The surface covered here is a mostly greasy patch on Stage 0 sporulation protein A homolog from Oscillospiraceae, built from helix faces, a strand edge and the loops between them, with lysines on one side and acidic residues on another. Spo0A proteins are best known as response regulators that control entry into sporulation. The binder is a nanobody, numbered sequentially along the chain shown. All structures and outcomes below are computational predictions, judged at the binding interface, and nothing was measured.

Target sequence: MTILVVDDSIFVRQFIKKYLLEINPNIELDFAASGEEGYEIYQEKHPNLIITDLLMPGMGGQEFIEKIRSTDKKTKIVVLTADIQKTVKEEIAQLKVTAFLNKPINKDSIKFISGLVEE

Starting nanobody: QVQLVESGGGSVQAGGSLRLSCAASGYTFRIESMAWFRQAPGKGDERVAVINTGDNSKNYADSVKGRFTISQDNAKNTVYLQMNSLKPEDTALYYCASLVFLSDGFFLINWGQGTQVTVSS

Computed backbone of the complex, before any changes:
Amino acid sequence: MTILVVDDSIFVRQFIKKYLLEINPNIELDFAASGEEGYEIYQEKHPNLIITDLLMPGMGGQEFIEKIRSTDKKTKIVVLTADIQKTVKEEIAQLKVTAFLNKPINKDSIKFISGLVEE
Amino acid sequence: QVQLVESGGGSVQAGGSLRLSCAASGYTFRIESMAWFRQAPGKGDERVAVINTGDNSKNYADSVKGRFTISQDNAKNTVYLQMNSLKPEDTALYYCASLVFLSDGFFLINWGQGTQVTVSS
Repeated sequence: MTILVVDDSIFVRQFIKKYLLEINPNIELDFAASGEEGYEIYQEKHPNLIITDLLMPGMGGQEFIEKIRSTDKKTKIVVLTADIQKTVKEEIAQLKVTAFLNKPINKDSIKFISGLVEE
Repeated sequence: QVQLVESGGGSVQAGGSLRLSCAASGYTFRIESMAWFRQAPGKGDERVAVINTGDNSKNYADSVKGRFTISQDNAKNTVYLQMNSLKPEDTALYYCASLVFLSDGFFLINWGQGTQVTVSS
């Protein structure tokens, strides 16, 4: 089972790595700091789940998701957002994503992500 | 987990009508809104209608306004899409989505498999 994490915050990437591997050490994790890097890894690895921020320098999360969805309607995509109410209202019908999680992420967020991968 | 089952698709002549249903099932989840999307051959997905299940507010794509009506039956956790004055360009796979509130800070989106609508000239 493979997860791609796309977030420009090293703290977010390290948090996910530590606690997700603590729950399930068999998960393969790939990390990207930008949408451009994320898309390259997506094309090479074809992950089972993608976790992405929307606000990143360069290619943001929305453009990243749109590029994936132009050819791939099945890969699960989880969006991390600091304002979940606004994001959900504005984005639900346009991005074809699996879930929205509020920032800051916590251990409950990690349990939710683990459940989506194992589904 | 919420499961979505679409029905009511089929073939119809231009000018005809169809009524699509999307039945949601699952345990103790609160559905915040439901939407209908369509995928026409060679085109991207288009959101055609959205209903907020709490206040019954509705929004439509310009391409279907005045011809399509979204409605709900909250007792059955079902939404409907009444499609009138159908045109060949309405031919698409129609599928529904639900926005489910799980807990503060956690929303899940469920996607249906879809039902085909074909409109002949």

In the starting model, the binder's CDR3 did most of the work. Leu99 sat against the target's Val88 and Ile92, and Leu102 against Phe112. Phe106 covered Leu101, Asp108, Ser109 and Phe112. Phe107 and Ile109 filled the greasy middle, and their backbones hydrogen-bonded with those of the target's Phe100 and Thr98. Framework residues held the edge: Asp45 formed salt bridges with Lys73 and Lys96, Phe37 and Arg47 touched Ala93, Tyr95 lay on Lys96, and Trp111 touched Lys96 and bonded to the backbone of Val97.

The first candidate was L99G, in CDR3. Predicted verdict: loss. Leu99 had been resting on the target's Val88 and Ile92, while the glycine version gave no reliably placed complex, so its new contacts can't be read. Glycine has no side chain to cover a greasy surface, which is a likely reason. The starting design carried on.

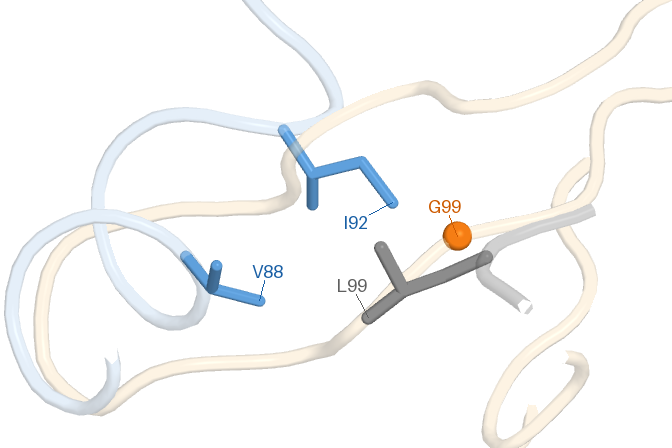
L99G laid onto the earlier design's pose, with the old side chain in gray, the new one in orange and the target's Val88 and Ile92 in blue. These views use one predicted model apiece and draw its polar contacts as dashes; only those that persist from model to model count as bonds in the text.

Next, L108F, near the end of CDR3. Regarding the target, this variant was predicted to be a worse binder than the best design so far, so it was dropped. Leu108 had made only slight contact with the target's Thr98, Ala99, Phe112 and Leu116. The phenylalanine model was too uncertain to show what replaced that. Perhaps the bulkier, rigid ring was harder to accommodate.

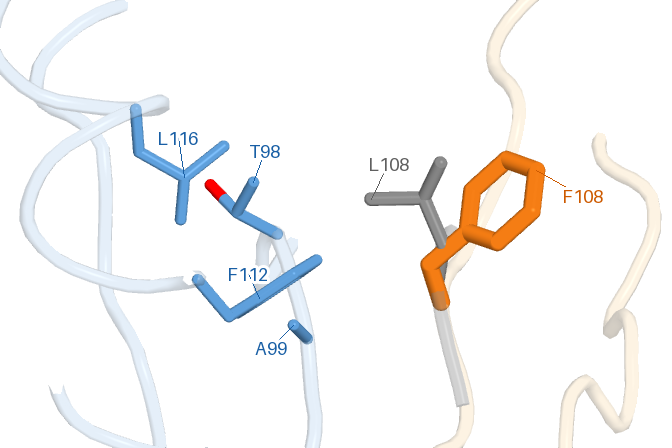
L108F, shown with the target's Thr98, Ala99, Phe112 and Leu116.

The next candidate, S33R in CDR1, yielded a binder predicted to grip the target less firmly than the best design so far, which stayed in place. Ser33 had only grazed the target's Ile92. The arginine variant had no trustworthy pose, so the contacts explain little. Swapping a small side chain for a long, charged one beside a greasy residue may have been unfavorable.

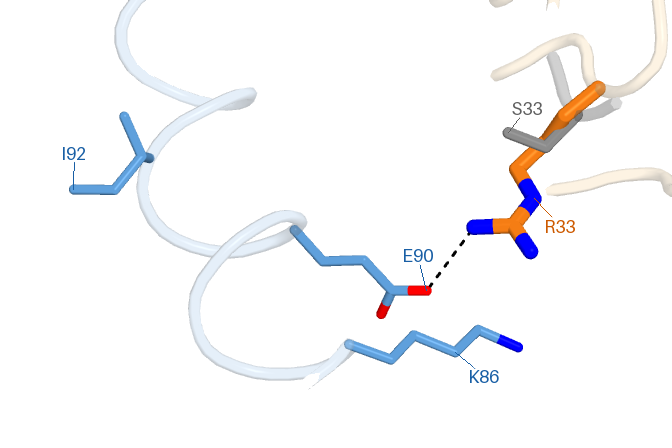
S33R, shown with the target's Lys86, Glu90 and Ile92.

Then came G105N, in CDR3. Introducing it gave a large predicted improvement in binding, and it was carried forward. Gly105 had lightly touched the target's Ile84, Phe100, Leu101 and Asn102. Asn105 paired with Asn102 through the backbone, made a further hydrogen bond to it and lay against it. Glycine has no side chain to offer a polar partner, so the added amide probably helped. Nearby, the binder's Phe101 also settled onto the target's Ile84, Gln85 and Val88, while Ile109 lost its side-chain contact with Thr98.

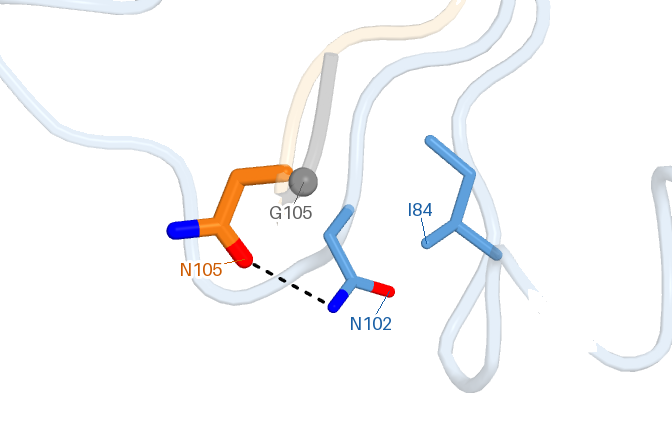
G105N, shown with the target's Ile84 and Asn102.

With Asn105 in place, the next candidate was I109V, in CDR3. Predicted verdict: loss, so it wasn't kept. Ile109 had touched the target's Val97 and Phe100 and paired with Thr98 through the backbone. Val109 kept that pairing and touched Thr98 and Phe100, but the binder's Phe101 lost Ile84, Gln85 and Val88. Valine is slightly smaller, which may have left the middle less well filled, though the local contacts alone don't prove it.

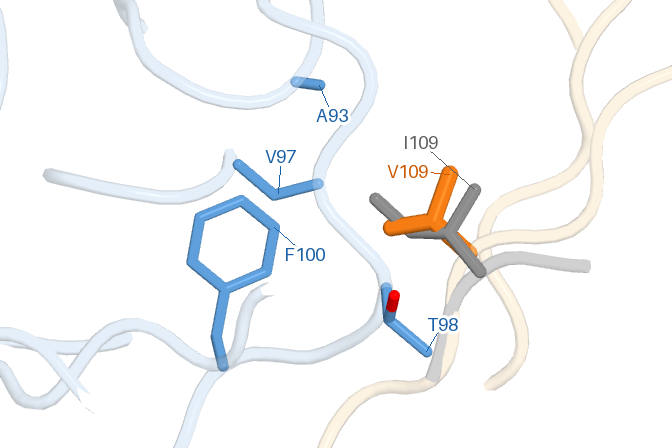
I109V, in the design carrying Asn105, shown with the target's Ala93, Val97, Thr98 and Phe100.

F101L, also in CDR3, was next. Regarding the target, this variant was a worse predicted binder than the best design so far, which remained unchanged. Phe101 had covered the target's Ile84, Gln85 and Val88, and Leu101 kept no steady contact. Still, the binder's Leu99 picked up Val88 and its Phe107 picked up Gln85, so the contacts leave the cause open.

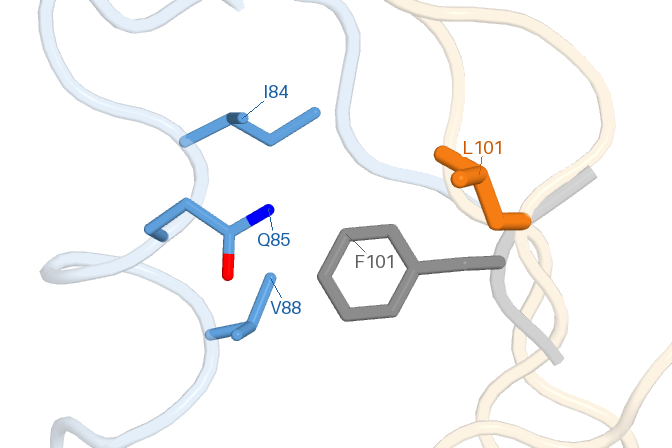
F101L, shown with the target's Ile84, Gln85 and Val88.

The next candidate, F107M in CDR3, yielded a binder predicted to grip the target about as firmly as the best design so far, so it wasn't carried forward. Met107 kept everything Phe107 had: contact with the target's Ile84, Val88 and Phe100, plus the backbone pairing with Phe100. Both side chains are large and greasy, which probably explains the tie. Small gains elsewhere, including a bond from Arg47 to the backbone of Lys89, didn't shift the result.

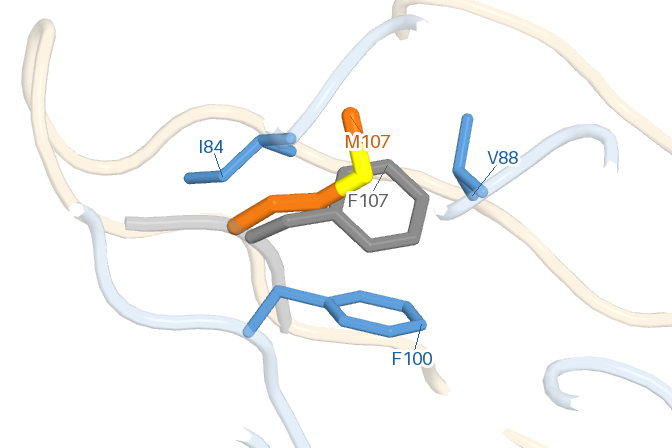
F107M, shown with the target's Ile84, Val88 and Phe100.

F106I came next, one position earlier. Introducing it gave a clear predicted improvement in binding, and it became part of the best design so far. Phe106 had covered the target's Leu101, Asp108, Ser109 and Phe112, whereas Ile106 touched only Leu101 and Phe112. The binder's Leu108 gained Phe112, while Phe101 lost Val88 and Ile109 lost Phe100. Isoleucine is greasy but more compact, and may have suited those two greasy neighbors better without reaching toward polar ones.

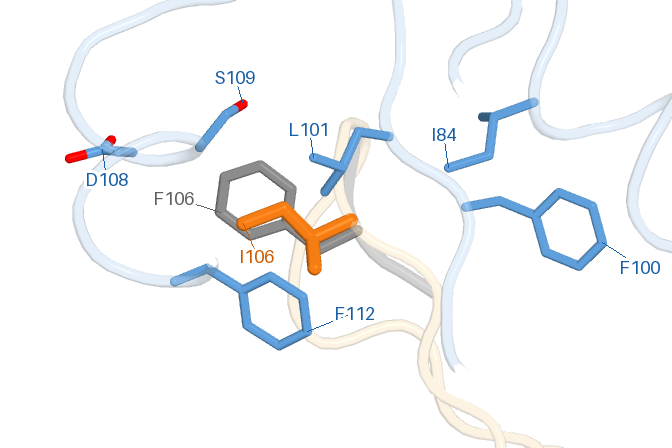
F106I, shown with the target's Ile84, Phe100, Leu101, Asp108, Ser109 and Phe112.

I109V was then tried again, now alongside Ile106. Predicted verdict: loss, and it was left out. Ile109 was now held only by its backbone pairing with the target's Thr98. Val109 kept that and added contact with Val97, Thr98 and Phe100, but the binder's Phe101 came off Ile84 and Gln85, and Leu108 came off Phe112. The local gains don't explain the result; the losses nearby might.

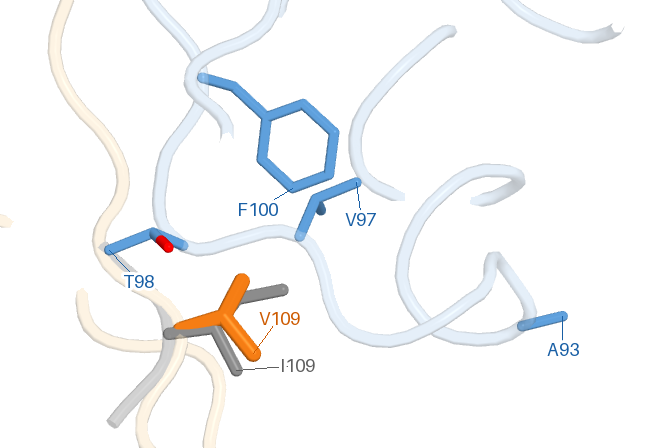
I109V, in the design carrying Asn105 and Ile106, shown with the target's Ala93, Val97, Thr98 and Phe100.

Position 106 returned with I106D. Regarding the target, this variant was predicted to be a far worse binder than the best design so far, so Ile106 stayed. Ile106 had been sitting against the target's Leu101 and Phe112, and the aspartate version gave no dependable pose. A negative charge is a poor match for greasy residues, and the target's own Asp108 is close by.

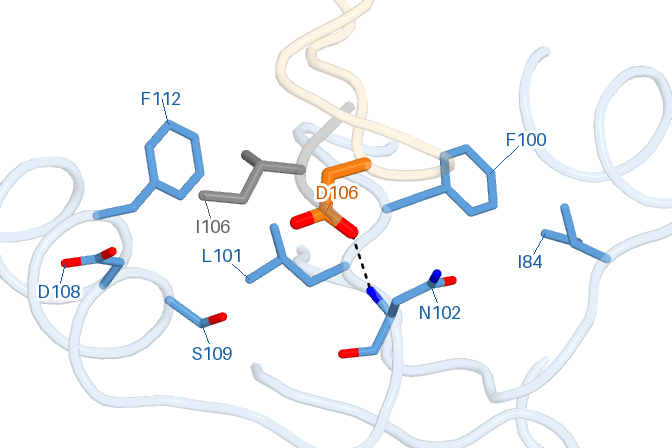
I106D, shown with the target's Ile84, Phe100, Leu101, Asn102, Asp108, Ser109 and Phe112.

The next candidate, I109Y, yielded a binder predicted to grip the target much less firmly than the best design so far, and it was set aside. Tyr109 actually made more contacts than Ile109: it kept the pairing with the target's Thr98, touched Ala93, Val97, Thr98 and Phe100, and bonded to the backbone of Lys89. But the binder's Phe101 lost Ile84 and Gln85, and Asn105 changed its bonding around Asn102. The larger ring may have pushed the loop out of a better arrangement.

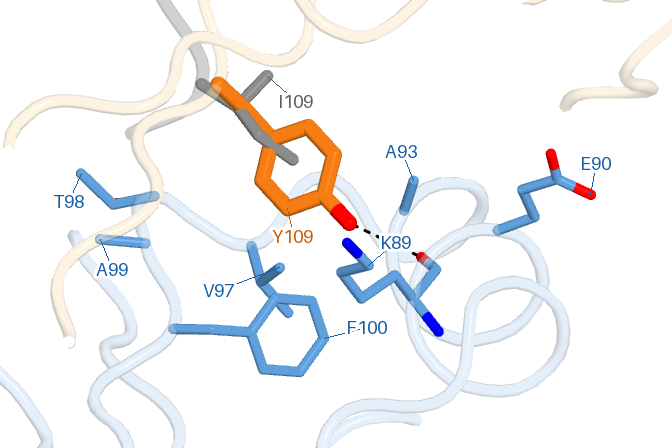
I109Y, shown with the target's Lys89, Glu90, Ala93, Val97, Thr98, Ala99 and Phe100.

Then I106H. Introducing it gave a steep predicted decline in binding, so isoleucine was retained. His106 touched the target's Leu101, Asp108, Ser109 and Phe112, two more residues than Ile106 had. Meanwhile the binder's Phe101 lost Ile84 and Gln85, and Asn105 lost one of its hydrogen bonds to Asn102. Histidine is more polar than isoleucine, which may suit the greasy part of this spot poorly.

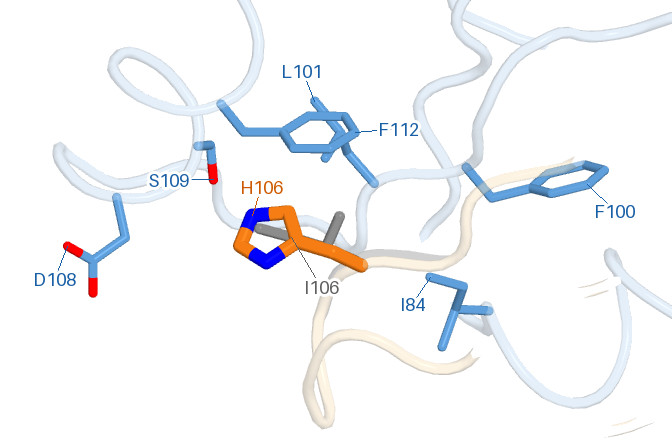
I106H, shown with the target's Ile84, Phe100, Leu101, Asp108, Ser109 and Phe112.

The next candidate paired two CDR3 edits, D104N and I109G. Predicted verdict: a large loss, and neither was kept. Residue 104 grazed the target's Ile84 and Asn102 before and after. Gly109 kept the backbone pairing with Thr98 but had no side chain to fill the space. The binder's Phe101 also lost Ile84 and Gln85, and Trp111 lost its bond to the backbone of Val97. The missing side chain is a plausible reason, but the edits weren't separated.

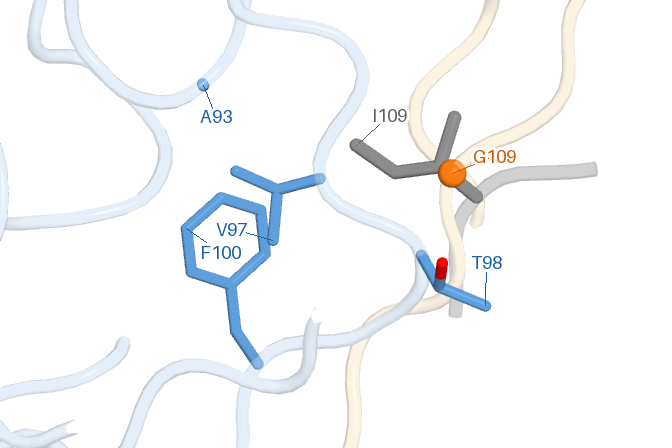
I109G, from the candidate that also carried D104N, shown with the target's Ala93, Val97, Thr98 and Phe100.

Another CDR3 pair followed, D104F and F107P. Regarding the target, this double variant was a far worse predicted binder than the best design so far, which carried on unchanged. Asp104 had made slight contact with the target's Ile84 and Asn102, while Phe107 had covered Ile84, Val88 and Phe100 and paired with Phe100's backbone. Neither new residue could be placed with confidence. Proline's rigid backbone may not have suited that pairing, though D104F could share the blame.

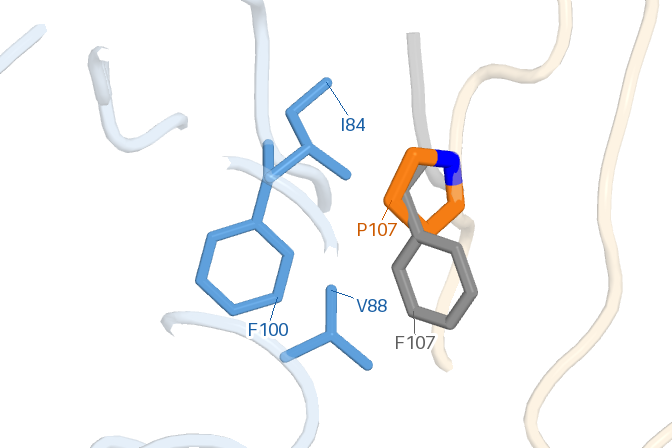
F107P, from the candidate that also carried D104F, shown with the target's Ile84, Val88 and Phe100.

F101P and L108R, both in CDR3, were tried together. The pair yielded a binder predicted to grip the target more firmly than the best design so far, by a clear margin, and both edits were carried forward. Phe101 had touched the target's Ile84 and Gln85, and Pro101 had no steady contact. Leu108 had touched Thr98 and Phe112, and Arg108 formed a salt bridge with Glu119. The opposite charges offer a likely reason, but the pair can't show how much each edit contributed.

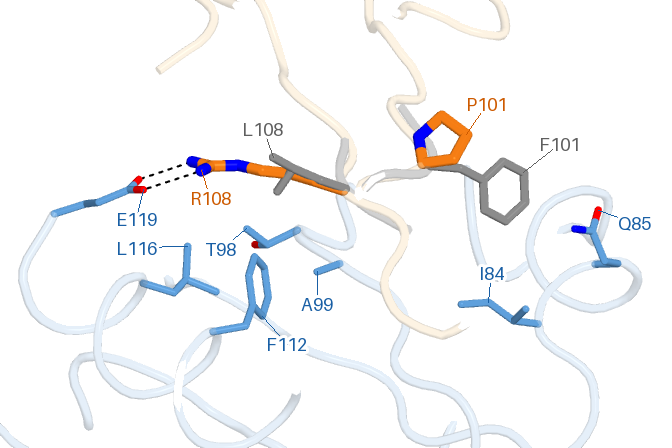
F101P and L108R, shown with the target's Ile84, Gln85, Thr98, Ala99, Phe112, Leu116 and Glu119.

The next candidate was F107L, in CDR3. Introducing it gave essentially no predicted shift in binding, so Phe107 stayed. Phe107 had touched the target's Ile84, Gln85 and Val88. Leu107 touched Ile84, Val88 and Phe100, and kept the backbone pairing with Phe100. Another sizeable greasy side chain seems to have done the same job. Arg47 gained several hydrogen bonds along the target's helix, without a visible benefit.

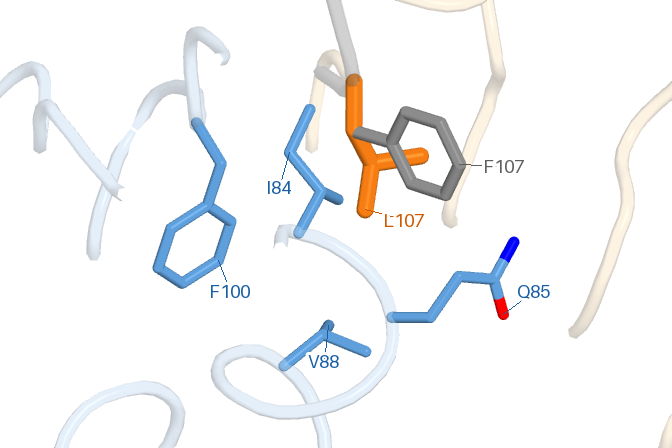
F107L, shown with the target's Ile84, Gln85, Val88 and Phe100.

That was the last candidate. The overall best design therefore carried G105N, F106I, F101P and L108R, and was predicted to be far better than the start, with a confidently modelled interface.

Final nanobody: QVQLVESGGGSVQAGGSLRLSCAASGYTFRIESMAWFRQAPGKGDERVAVINTGDNSKNYADSVKGRFTISQDNAKNTVYLQMNSLKPEDTALYYCASLVPLSDNIFRINWGQGTQVTVSS

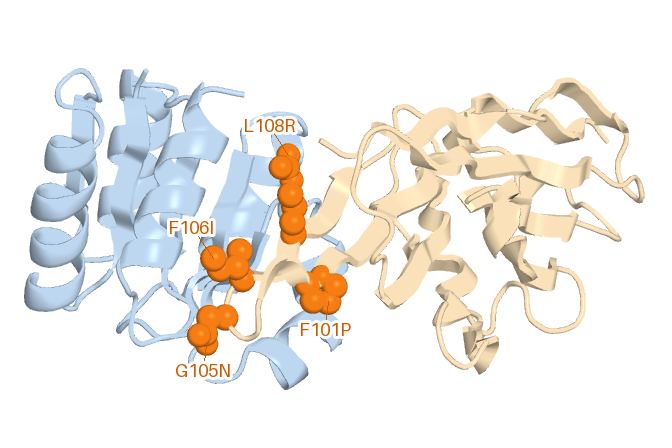
The whole final complex, with the target in pale blue, the binder in pale orange and the side chains that differ from the start as orange spheres.

So what did this target want, according to the predictions? They favored a greasy CDR3 core with polar contacts placed around it. At 107, a large greasy side chain was enough: Phe, Met and Leu came out about equal, while proline failed alongside a second edit. Position 109 was fussier. Isoleucine beat valine twice and tyrosine once, and glycine fared badly in a pair, so extra contacts there weren't a reliable guide. At 106, compact, greasy isoleucine was favored over phenylalanine, and aspartate and histidine were best avoided. Leu99 was worth keeping over glycine.

Around that core, Asn105 facing the target's Asn102 was the clearest single gain. Arg108 facing Glu119 looked promising, but it was only tested with Pro101, so proline at 101 shouldn't be taken as a rule, especially since leucine there did worse. Phenylalanine at 108 and arginine at 33 were both disfavored. The framework contacts, notably Asp45 with Lys73 and Trp111 with Lys96 and Val97, persisted in the final model but were never edited, so their importance remains untested.